# A minibinder on the surface of an Anaerolineae transposase family protein

The binder covers a surface built from short helical stretches and loops of a transposase family protein from Anaerolineae. Methionine, phenylalanine and leucine side chains make a hydrophobic patch there, bordered by polar and charged residues. All the structures and binding outcomes that follow come from computation, and none has been measured.

The target sequence, possibly a single domain of the protein: MGILIGQEAKPMITFENLSKRPSTFKSFTGVSVVAFEELLAQVTPLWVESERARLARPQRKRAIGGGRKPALALREQLLLTLVWLRLYLTTEALGDLFGIDKATVSRYTRRRLPVLRALARPP

The starting design, an 85-residue minibinder: MSIVEEIEERAKEIFPDPDGPVSLEDAKKFLEEVEEIFKEAKNEDGLDLVEFLKEYLDEAPGELKVSNAIAFIRALKNAAKEGEQ

Here is the predicted structure of the unmutated complex.
């Protein structure tokens, strides 16, 4: 007799499944797959540097021991943030789409949005 | 009635409890109705989105979460808005 463990729904959205359909990718994110990949290349070094600075503050005798692996790679975090901006979903709804909890969604959007807004700011 | 309003009407008919889960059968019926709307409008981007959502439902467990249904509806409305430019 099986038990109910492991009946989590598959995440509705990943970069892998969404990018296979360019029109659908744009419907969820507002950008093409090509533009997304260009944006990812631009933001990745900035976000990596931002994370290093955050985790290194206040330096201790060793690297920050609570530095957890992110639940999503940066590519998926960018995807989540763009979907949030396009669909205006609650953090709970975004979490359900990406298979992560809403606190993690809130943390990702708070950390990722400022760089995106600076890069996407119209003249 | 605009295409966006037609999609909203179909959603209200099929998802009468905004807080309740949606059966996969009802979700598929909704997508079939929206598919016909996009075919009439010749909205190929909307049709592509419908196919993506149908593929997701084929692998989903026995119910669709409300949060996913909201995302379905909003993504479909966005595709409809872009086709009406």
């Amino acid at each position: 007799m099986g038990i109910l463990i492991g009946q989590e729904a598959k995440p509705m959205i990943t970069f892998e499944n969404l990018s296979k359909r360019p029109s659908t990718f744009k419907s969820f994110t507002g950008v093409s797959v090509v533009a997304f990949e260009e944006l990812l290349a631009q933001v990745t070094p900035l976000w990596v540097e931002s994370e290093r600075a955050r985790l290194a503050r206040p330096q201790r005798k060793r690297a920050i021991g609570g530095g957890r692996k992110p639940a999503l790679a940066l590519r998926e975090q960018l995807l989540l943030t763009l979907v949030w901006l396009r669909l205006y979903l609650t953090t709970e709804a975004l979490g359900d789409l990406f298979g992560i909890d809403k606190a993690t969604v809130s943390r990702y959007t708070r950390r990722r949005l400022p760089v995106l807004r600076a890069l996407a700011r119209p003249p | 009635m605009s295409i966006v309003e037609e999609i909203e009407e179909r959603a209200k008919e099929i998802f009468p409890d905004p807080d309740g889960p949606v059966s996969l059968e009802d979700a598929k019926k909704f997508l079939e109705e929206v598919e016909e709307i996009f075919k009439e409008a010749k909205n190929e981007d909307g049709l592509d989105l419908v196919e993506f959502l149908k593929e997701y439902l084929d692998e989903a467990p026995g119910e669709l979460k409300v949060s996913n249904a909201i995302a379905f509806i909003r993504a479909l409305k966005n595709a409809a808005k872009e086709g009406e430019q």

The binder presents its third and fourth helices to the target. Helix 3 runs past the target's Met12, Arg21 and Thr24, while helix 4 faces Leu87, Leu89, Asp96 and Leu97, and the target's Phe28 lies within reach of both. Every mutation is in the binder. Each mutant is made from, and compared with, the current lead, which to begin with is the starting design.

## The Arg21 face and the polar rim

The predicted verdict on E51D/F52K is a severely impaired binder. In the lead, Glu51 forms a salt bridge with the target's Arg21, and Phe52 nestles among Asn17, Leu18, Arg21, Thr24 and Phe28. The mutant cannot be placed reliably. A lysine in that partly greasy site, next to an arginine, is a plausible cause, though the shortened acid may contribute.

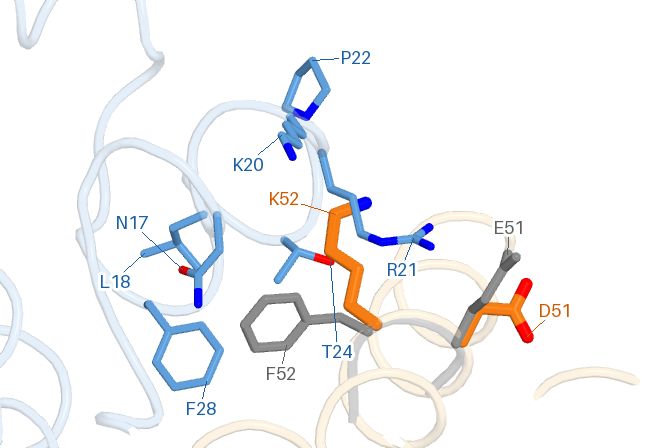
E51D/F52K laid onto the lead's pose near the target's Leu18, Arg21 and Phe28, with old side chains gray, new ones orange and target residues blue. In every panel, a dashed line is a polar contact in that particular model; a bond that most other predictions lack is treated as absent in the text.

D45R/S67I is predicted to engage the target less strongly than the lead. Asp45 hydrogen-bonds to the target's Ser23, whereas Arg45 only rests against it and brings positive charge near the target's Lys26. Ile67 touches the target's Glu92, Ala93 and Asp96 but lacks the serine's hydrogen bond to Asp96. Although the binder's Asn68 now bonds to that aspartate, both substitutions look poorly matched to polar surroundings.

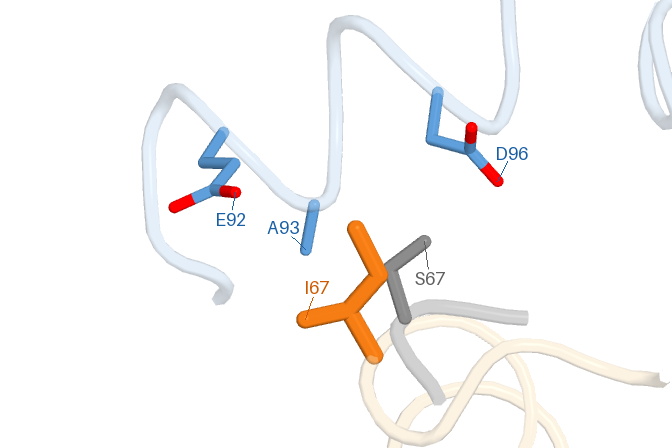
S67I beside the target's Glu92, Ala93 and Asp96.

## The hydrophobic centre and its margins

For F52I/Y56L, the model expects binding to fall sharply. Both aromatic rings go, Phe52 from its site by the target's Leu18 and Phe28, and Tyr56 from against Met12, and no dependable pose emerges. The replacements are still hydrophobic, which suggests that size and shape matter at one or both positions.

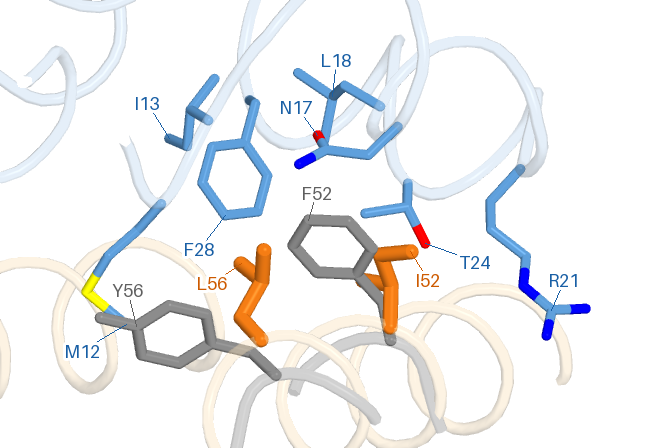
F52I/Y56L with the target's Met12, Leu18, Arg21 and Phe28.

If you make L49F/A71I, predicted binding drops a long way. The lead's Leu49 lies against the target's Thr24 and Phe28, with a backbone hydrogen bond to Thr24, and Ala71 meets Leu97. The mutant's position is too uncertain to read contacts from. Both side chains grow, so crowding is possible, but we cannot say where.

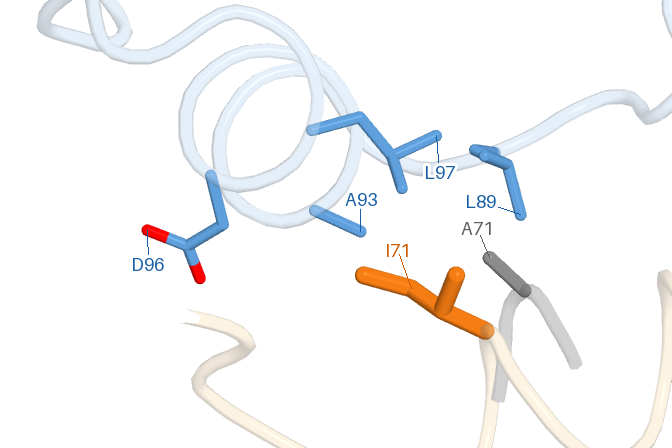
A71I among the target's Leu89, Ala93, Asp96 and Leu97.

With L49W/L53F, the binder is expected to bind far worse. Leu53 only grazes the target's Met12 and Phe28, yet enlarging it together with Leu49 leaves no trustworthy complex. Leucine 49 has now twice given way to an aromatic, hinting that there is little room beside the target's Thr24.

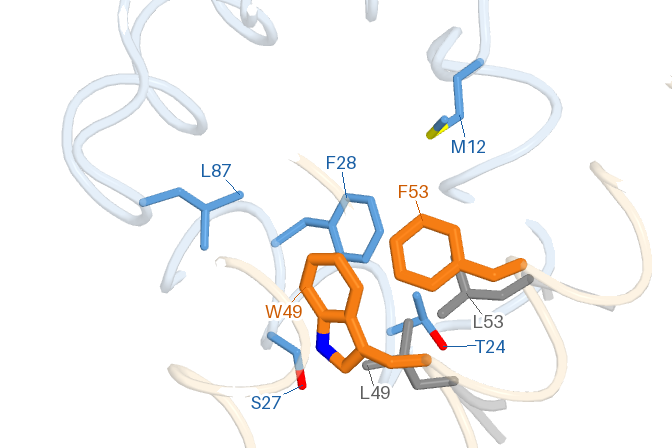
L49W/L53F near the target's Met12, Thr24 and Phe28.

After E51A/A79Y, the binder likely holds on much more loosely. Ala51 gives up the glutamate's salt bridge and packing with the target's Arg21, and the binder's Asp48 slips away from Ser23. Tyr79, for all its bulk, merely brushes the target's Ser27, as the alanine did. The lost ion pair is the most visible explanation, though it is not tested alone.

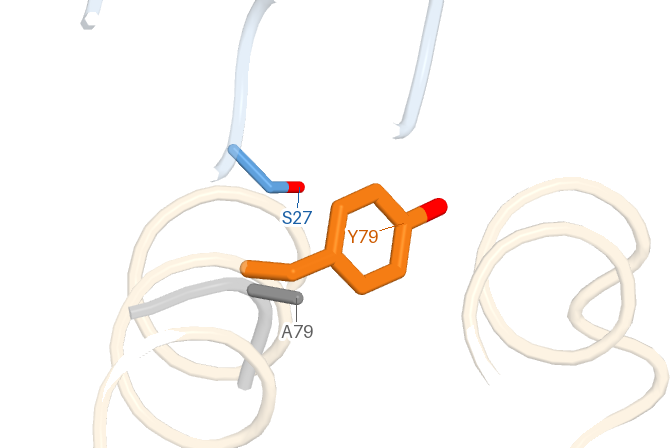
A79Y next to the target's Ser27.

F52L/E59A comes out as a badly impaired binder in the prediction, with no settled placement on the target. Leucine offers less surface than the Phe52 ring to the target's Leu18 and Phe28, and alanine cannot make Glu59's salt bridge to the target's Lys10. Either loss could matter.

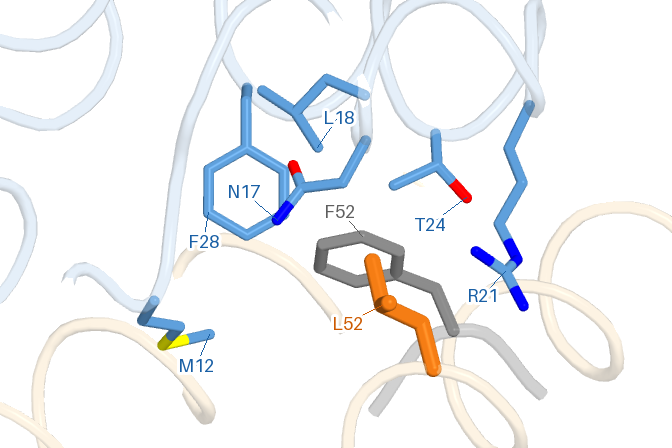
F52L among the target's Met12, Leu18, Arg21 and Phe28.

K65R/A71F engages the target less strongly than the lead in the model. Arg65 keeps the lysine's salt bridge to the target's Asp96 and adds one to Glu92. Phe71 reaches beyond Leu97 to the target's Met12, Ile13, Phe28, Leu87 and Leu89. However, the binder's Ser67, Asn68 and Asn78 lose their packing against Asp96, Met12 and Arg86, respectively. Perhaps the ring wedges helix 4 out of its seat.

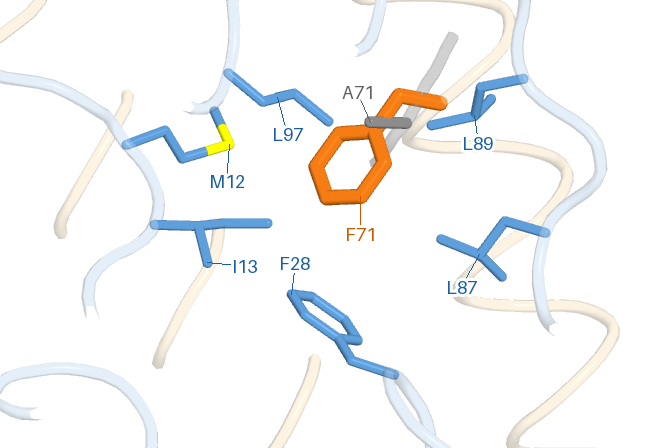
A71F with the target's Met12, Ile13, Phe28, Leu87, Leu89 and Leu97.

## Contacts at Thr24, Phe28 and Leu97

For D48M/N68L, the model expects binding to hold, and the lead is unchanged. Asp48 has a salt bridge to the target's Arg21 and a hydrogen bond to Thr24, and methionine keeps neither. Meanwhile, Leu68 trades the asparagine's contact with the target's Met12 for Asp96 and Leu97. A hydrophobic gain may offset a polar loss, or neither change may count for much.

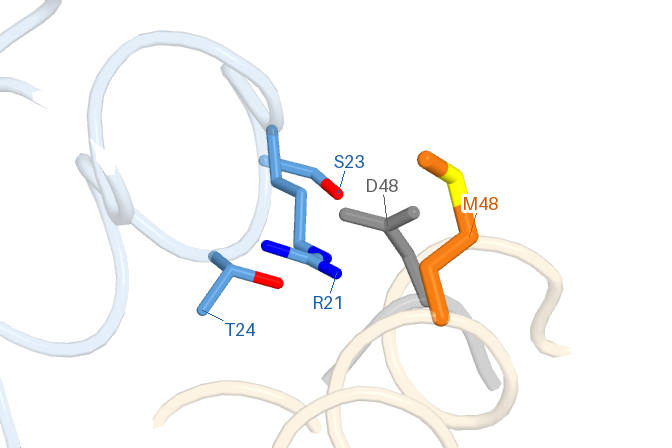
D48M beside the target's Arg21, Ser23 and Thr24.

Make A60E/A75V and predicted binding goes up, so this mutant becomes the current lead. Loop position 60 has no lasting contact with the target as either residue. Ala75 touches only the target's Phe28, while valine also reaches Ser27 and Leu87. The hydrogen bond to the target's Ser23 passes from Asp45 to Asp48, and Asn68 eases off Met12. Better filling by valine's extra methyl groups is the natural reading, although an indirect effect of Glu60 cannot be excluded.

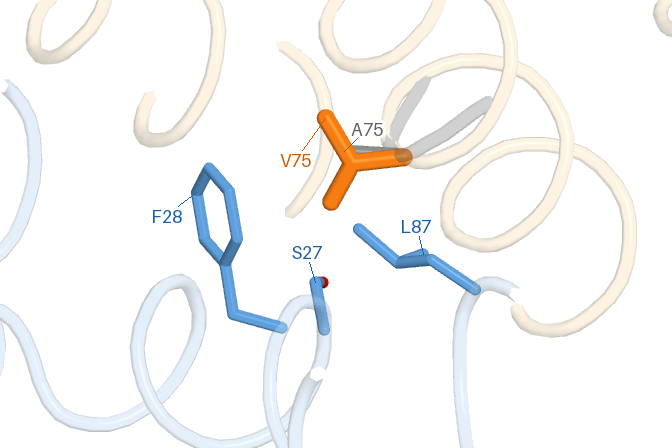
A75V against the target's Ser27, Phe28 and Leu87.

With F52L/V75S, the binder should bind far worse than this new lead, and the model finds no convincing arrangement. Both Phe52 and Val75 normally touch the target's Phe28. Shrinking the ring and replacing valine with a small polar residue presumably strips hydrophobic cover from both sides of it.

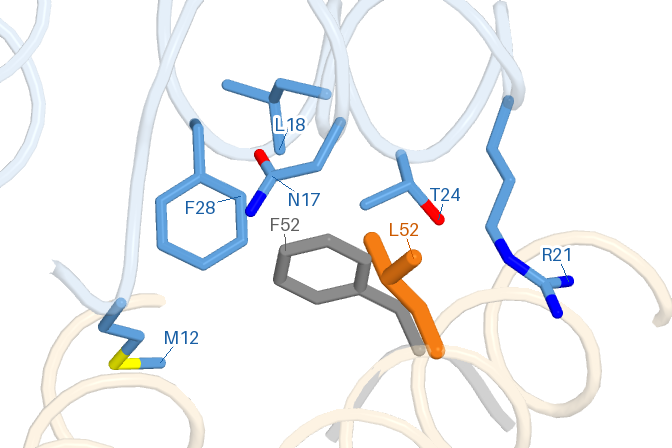
F52L laid onto the lead's pose, near the target's Leu18, Arg21 and Phe28.

After F72L/V75F, the binder likely binds much more weakly. Leu72 fails to keep the phenylalanine's contact with the target's Met12. Phe75 leaves Ser27 and spreads across the target's Ile13, Phe28, Leu87, Leu89 and Leu97, while the binder's Asp45 parts from Ser23. As at position 71, a ring that touches more of the patch need not fit it better, though the loss at 72 could also be responsible.

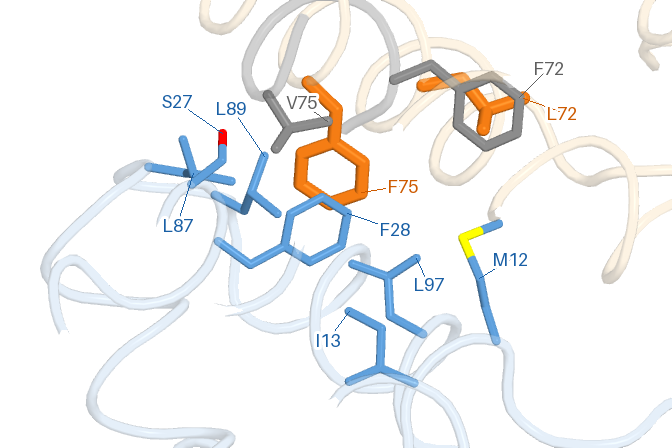
F72L/V75F with the target's Met12, Ile13, Phe28, Leu87 and Leu97.

The prediction for N68I/A71V is an improved binder, and it takes over as the current lead. Asn68 only skims the target's Met12, Asp96 and Leu97, whereas isoleucine sits firmly against them. Val71 keeps the partners that alanine has in the preceding lead, the target's Leu89 and Leu97, with a little more bulk. Compact branched side chains seem to suit this greasy surface, but the two mutations cannot be credited separately.

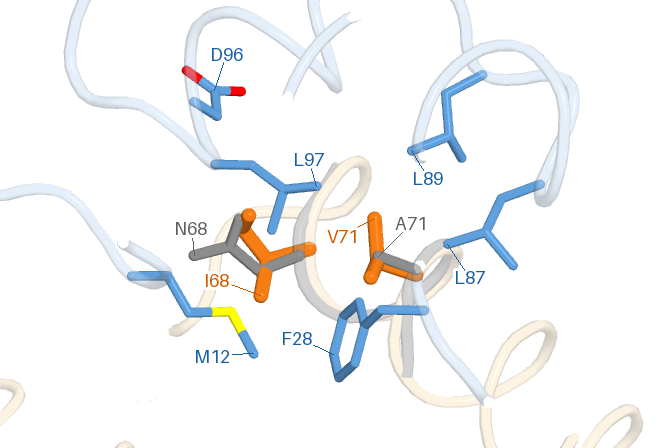
N68I/A71V near the target's Met12, Leu89, Asp96 and Leu97.

V71N/V75I is predicted to engage the target far less strongly than that lead. Asn71 still meets the target's Leu89 and Leu97, but leucine side chains offer its amide no hydrogen-bonding partner. Ile75 keeps Phe28 and Leu87 and loses Ser27, and the binder's Ile68 comes off Met12. A poorly satisfied polar group, a slight overfill at 75, or both could explain the drop.

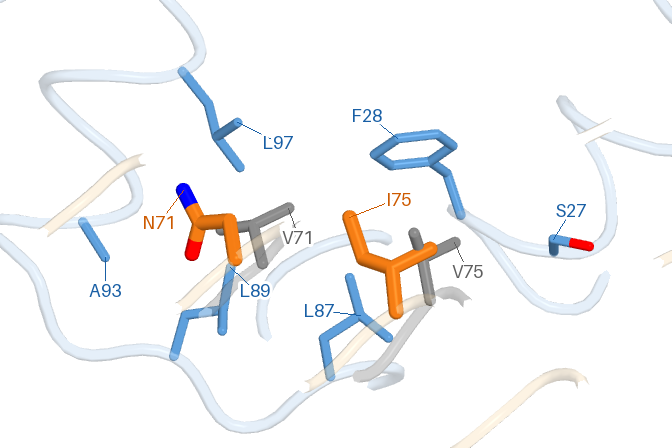
V71N/V75I with the target's Ser27, Phe28, Leu87, Leu89 and Leu97.

## Backbone contacts and the flanks of the patch

For D48E/R74K, the model expects binding to stay level, so the lead stands. Glu48 loses the aspartate's salt bridge to the target's Arg21 but hydrogen-bonds to the backbone of Ser23 and Thr24. Lys74, like the arginine, bonds to the backbone of the target's Leu87 and Tyr88. These conservative changes apparently preserve enough of the polar network.

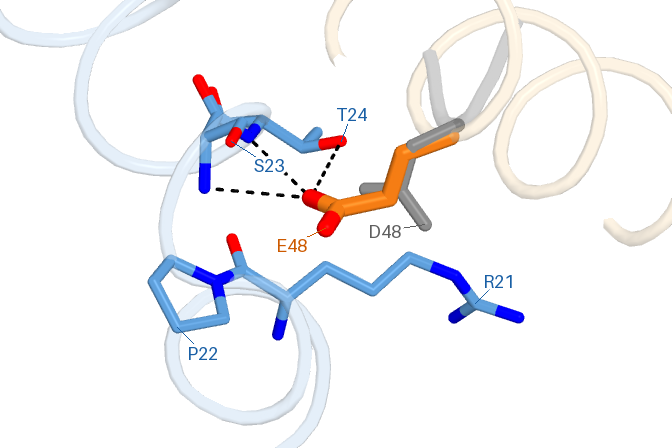
D48E beside the target's Arg21, Pro22, Ser23 and Thr24.

If you introduce S67Y/V75Y, computed binding goes down steeply and the binder has no well-defined position. Ser67 normally lies against the target's Ala93 and hydrogen-bonds to Asp96, while Val75 fits among Ser27, Phe28 and Leu87. Tyrosines at these close approaches probably keep helix 4 from seating.

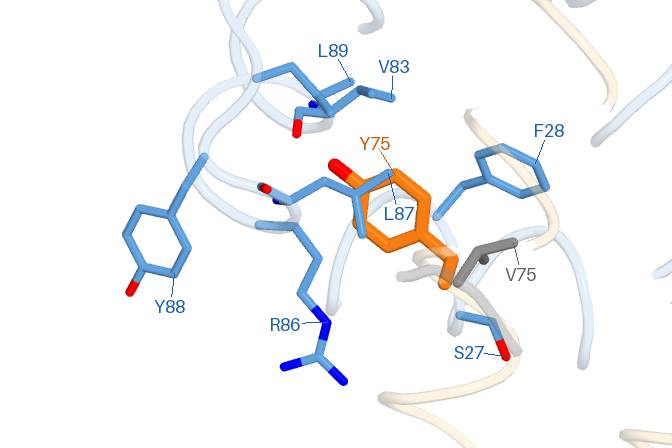
V75Y laid onto the lead's pose, near the target's Ser27, Phe28, Arg86 and Leu87.

With E59K/P61K, the binder is expected to bind about equally well, and the lead is again retained. The charge reversal removes Glu59's salt bridge to the target's Lys10, and position 61 stays clear of the target as proline or lysine. That ion pair therefore looks dispensable, which points to Phe52 as the likelier source of the earlier F52L/E59A loss.

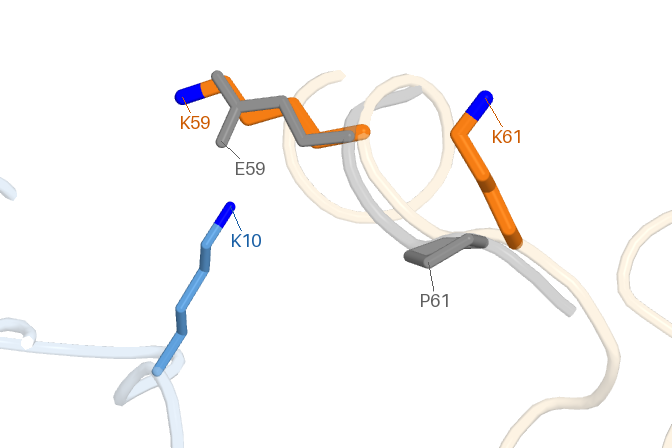
E59K/P61K and the target's Lys10.

## The two sides of Phe28

After F52H/V75A, the binder likely binds far more loosely. His52 touches and hydrogen-bonds to the target's Arg21 but abandons Ile13, Asn17, Leu18, Thr24 and Phe28, all of which the lead's phenylalanine reaches. Ala75 retains only Phe28, and the binder's Glu51 no longer lies along Arg21. The new hydrogen bond seems poor compensation for so much lost hydrophobic contact.

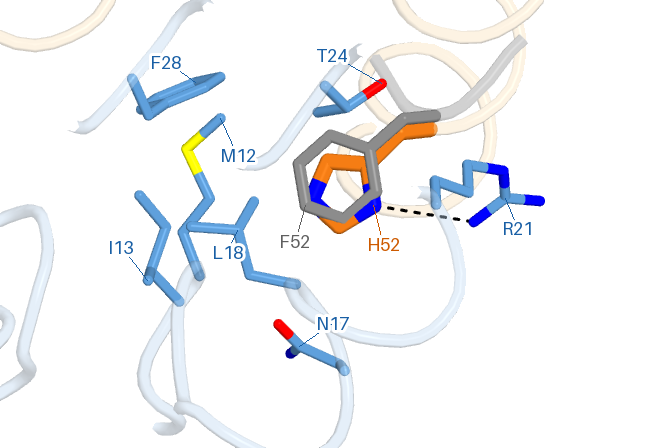
F52H with the target's Ile13, Asn17, Leu18, Arg21, Thr24 and Phe28.

L49Q/V75I is judged a greatly impaired binder by the model. Gln49 still touches the target's Thr24 and gains a hydrogen bond to Ser27, but the backbone bond from position 49 to Thr24 disappears. Ile75 again keeps the target's Phe28 and Leu87 while losing Ser27. Both mutants containing Ile75 fare badly, which casts suspicion on it, though each also swaps a hydrophobic residue for an amide.

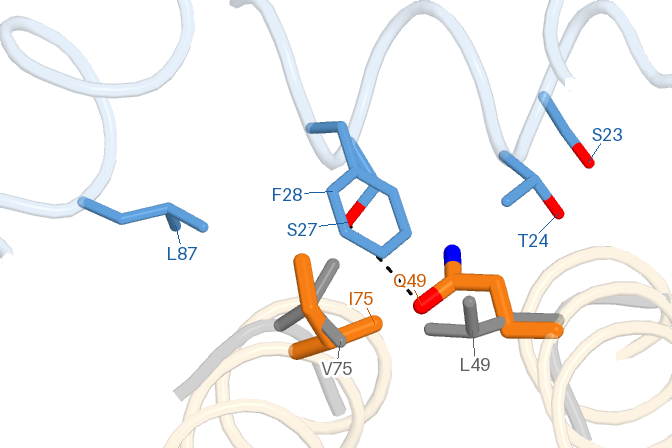
L49Q/V75I near the target's Thr24, Ser27, Phe28 and Leu87.

## What this surface asks of a binder

The best design overall carries A60E/N68I/A71V/A75V. It is predicted to bind far better than the starting design, and its interface is modelled with confidence.

Its sequence is: MSIVEEIEERAKEIFPDPDGPVSLEDAKKFLEEVEEIFKEAKNEDGLDLVEFLKEYLDEEPGELKVSIAIVFIRVLKNAAKEGEQ

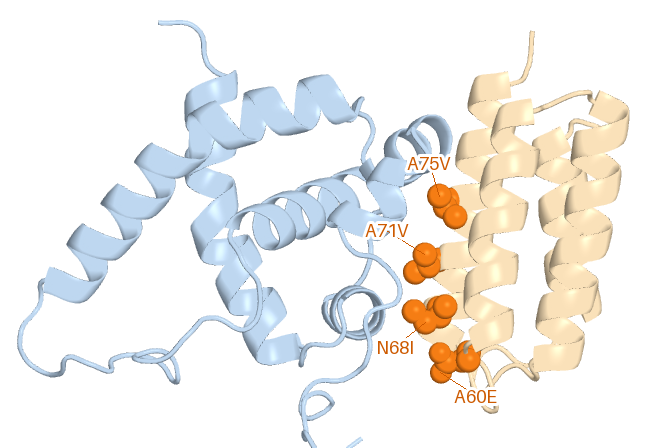
The whole final complex, with the target pale blue, the binder pale orange and side chains that differ from the start shown as orange spheres.

The predictions favor a closely fitted hydrophobic centre. On the binder's helix 3, that means Phe52 against the target's Leu18, Arg21 and Phe28, and Leu49 beside Thr24. Every mutant that alters either fares much worse, although always with a second mutation present. Tyr56 and Phe72, which cover the target's Met12, are also worth keeping. On helix 4, the preference is for compact branched side chains: Ile68 against the target's Met12 and Leu97, Val71 against Leu89 and Leu97, and Val75 among Ser27, Phe28 and Leu87.

Around that centre, the predictions favor keeping the binder's Glu51 paired with the target's Arg21, a small hydrogen-bonding residue at 67 facing Asp96, and arginine or lysine at 74 for the backbone of Leu87 and Tyr88. Positions 48, 59 and 61 appear more forgiving.

The changes to avoid, on this computed evidence, are aromatic rings at 49, 71 or 75, polar replacements in the hydrophobic centre, and probably a positive charge at 45 near the target's Lys26. A side chain that fills its space while leaving its neighbours seated tends to do better than one that simply touches more of the target.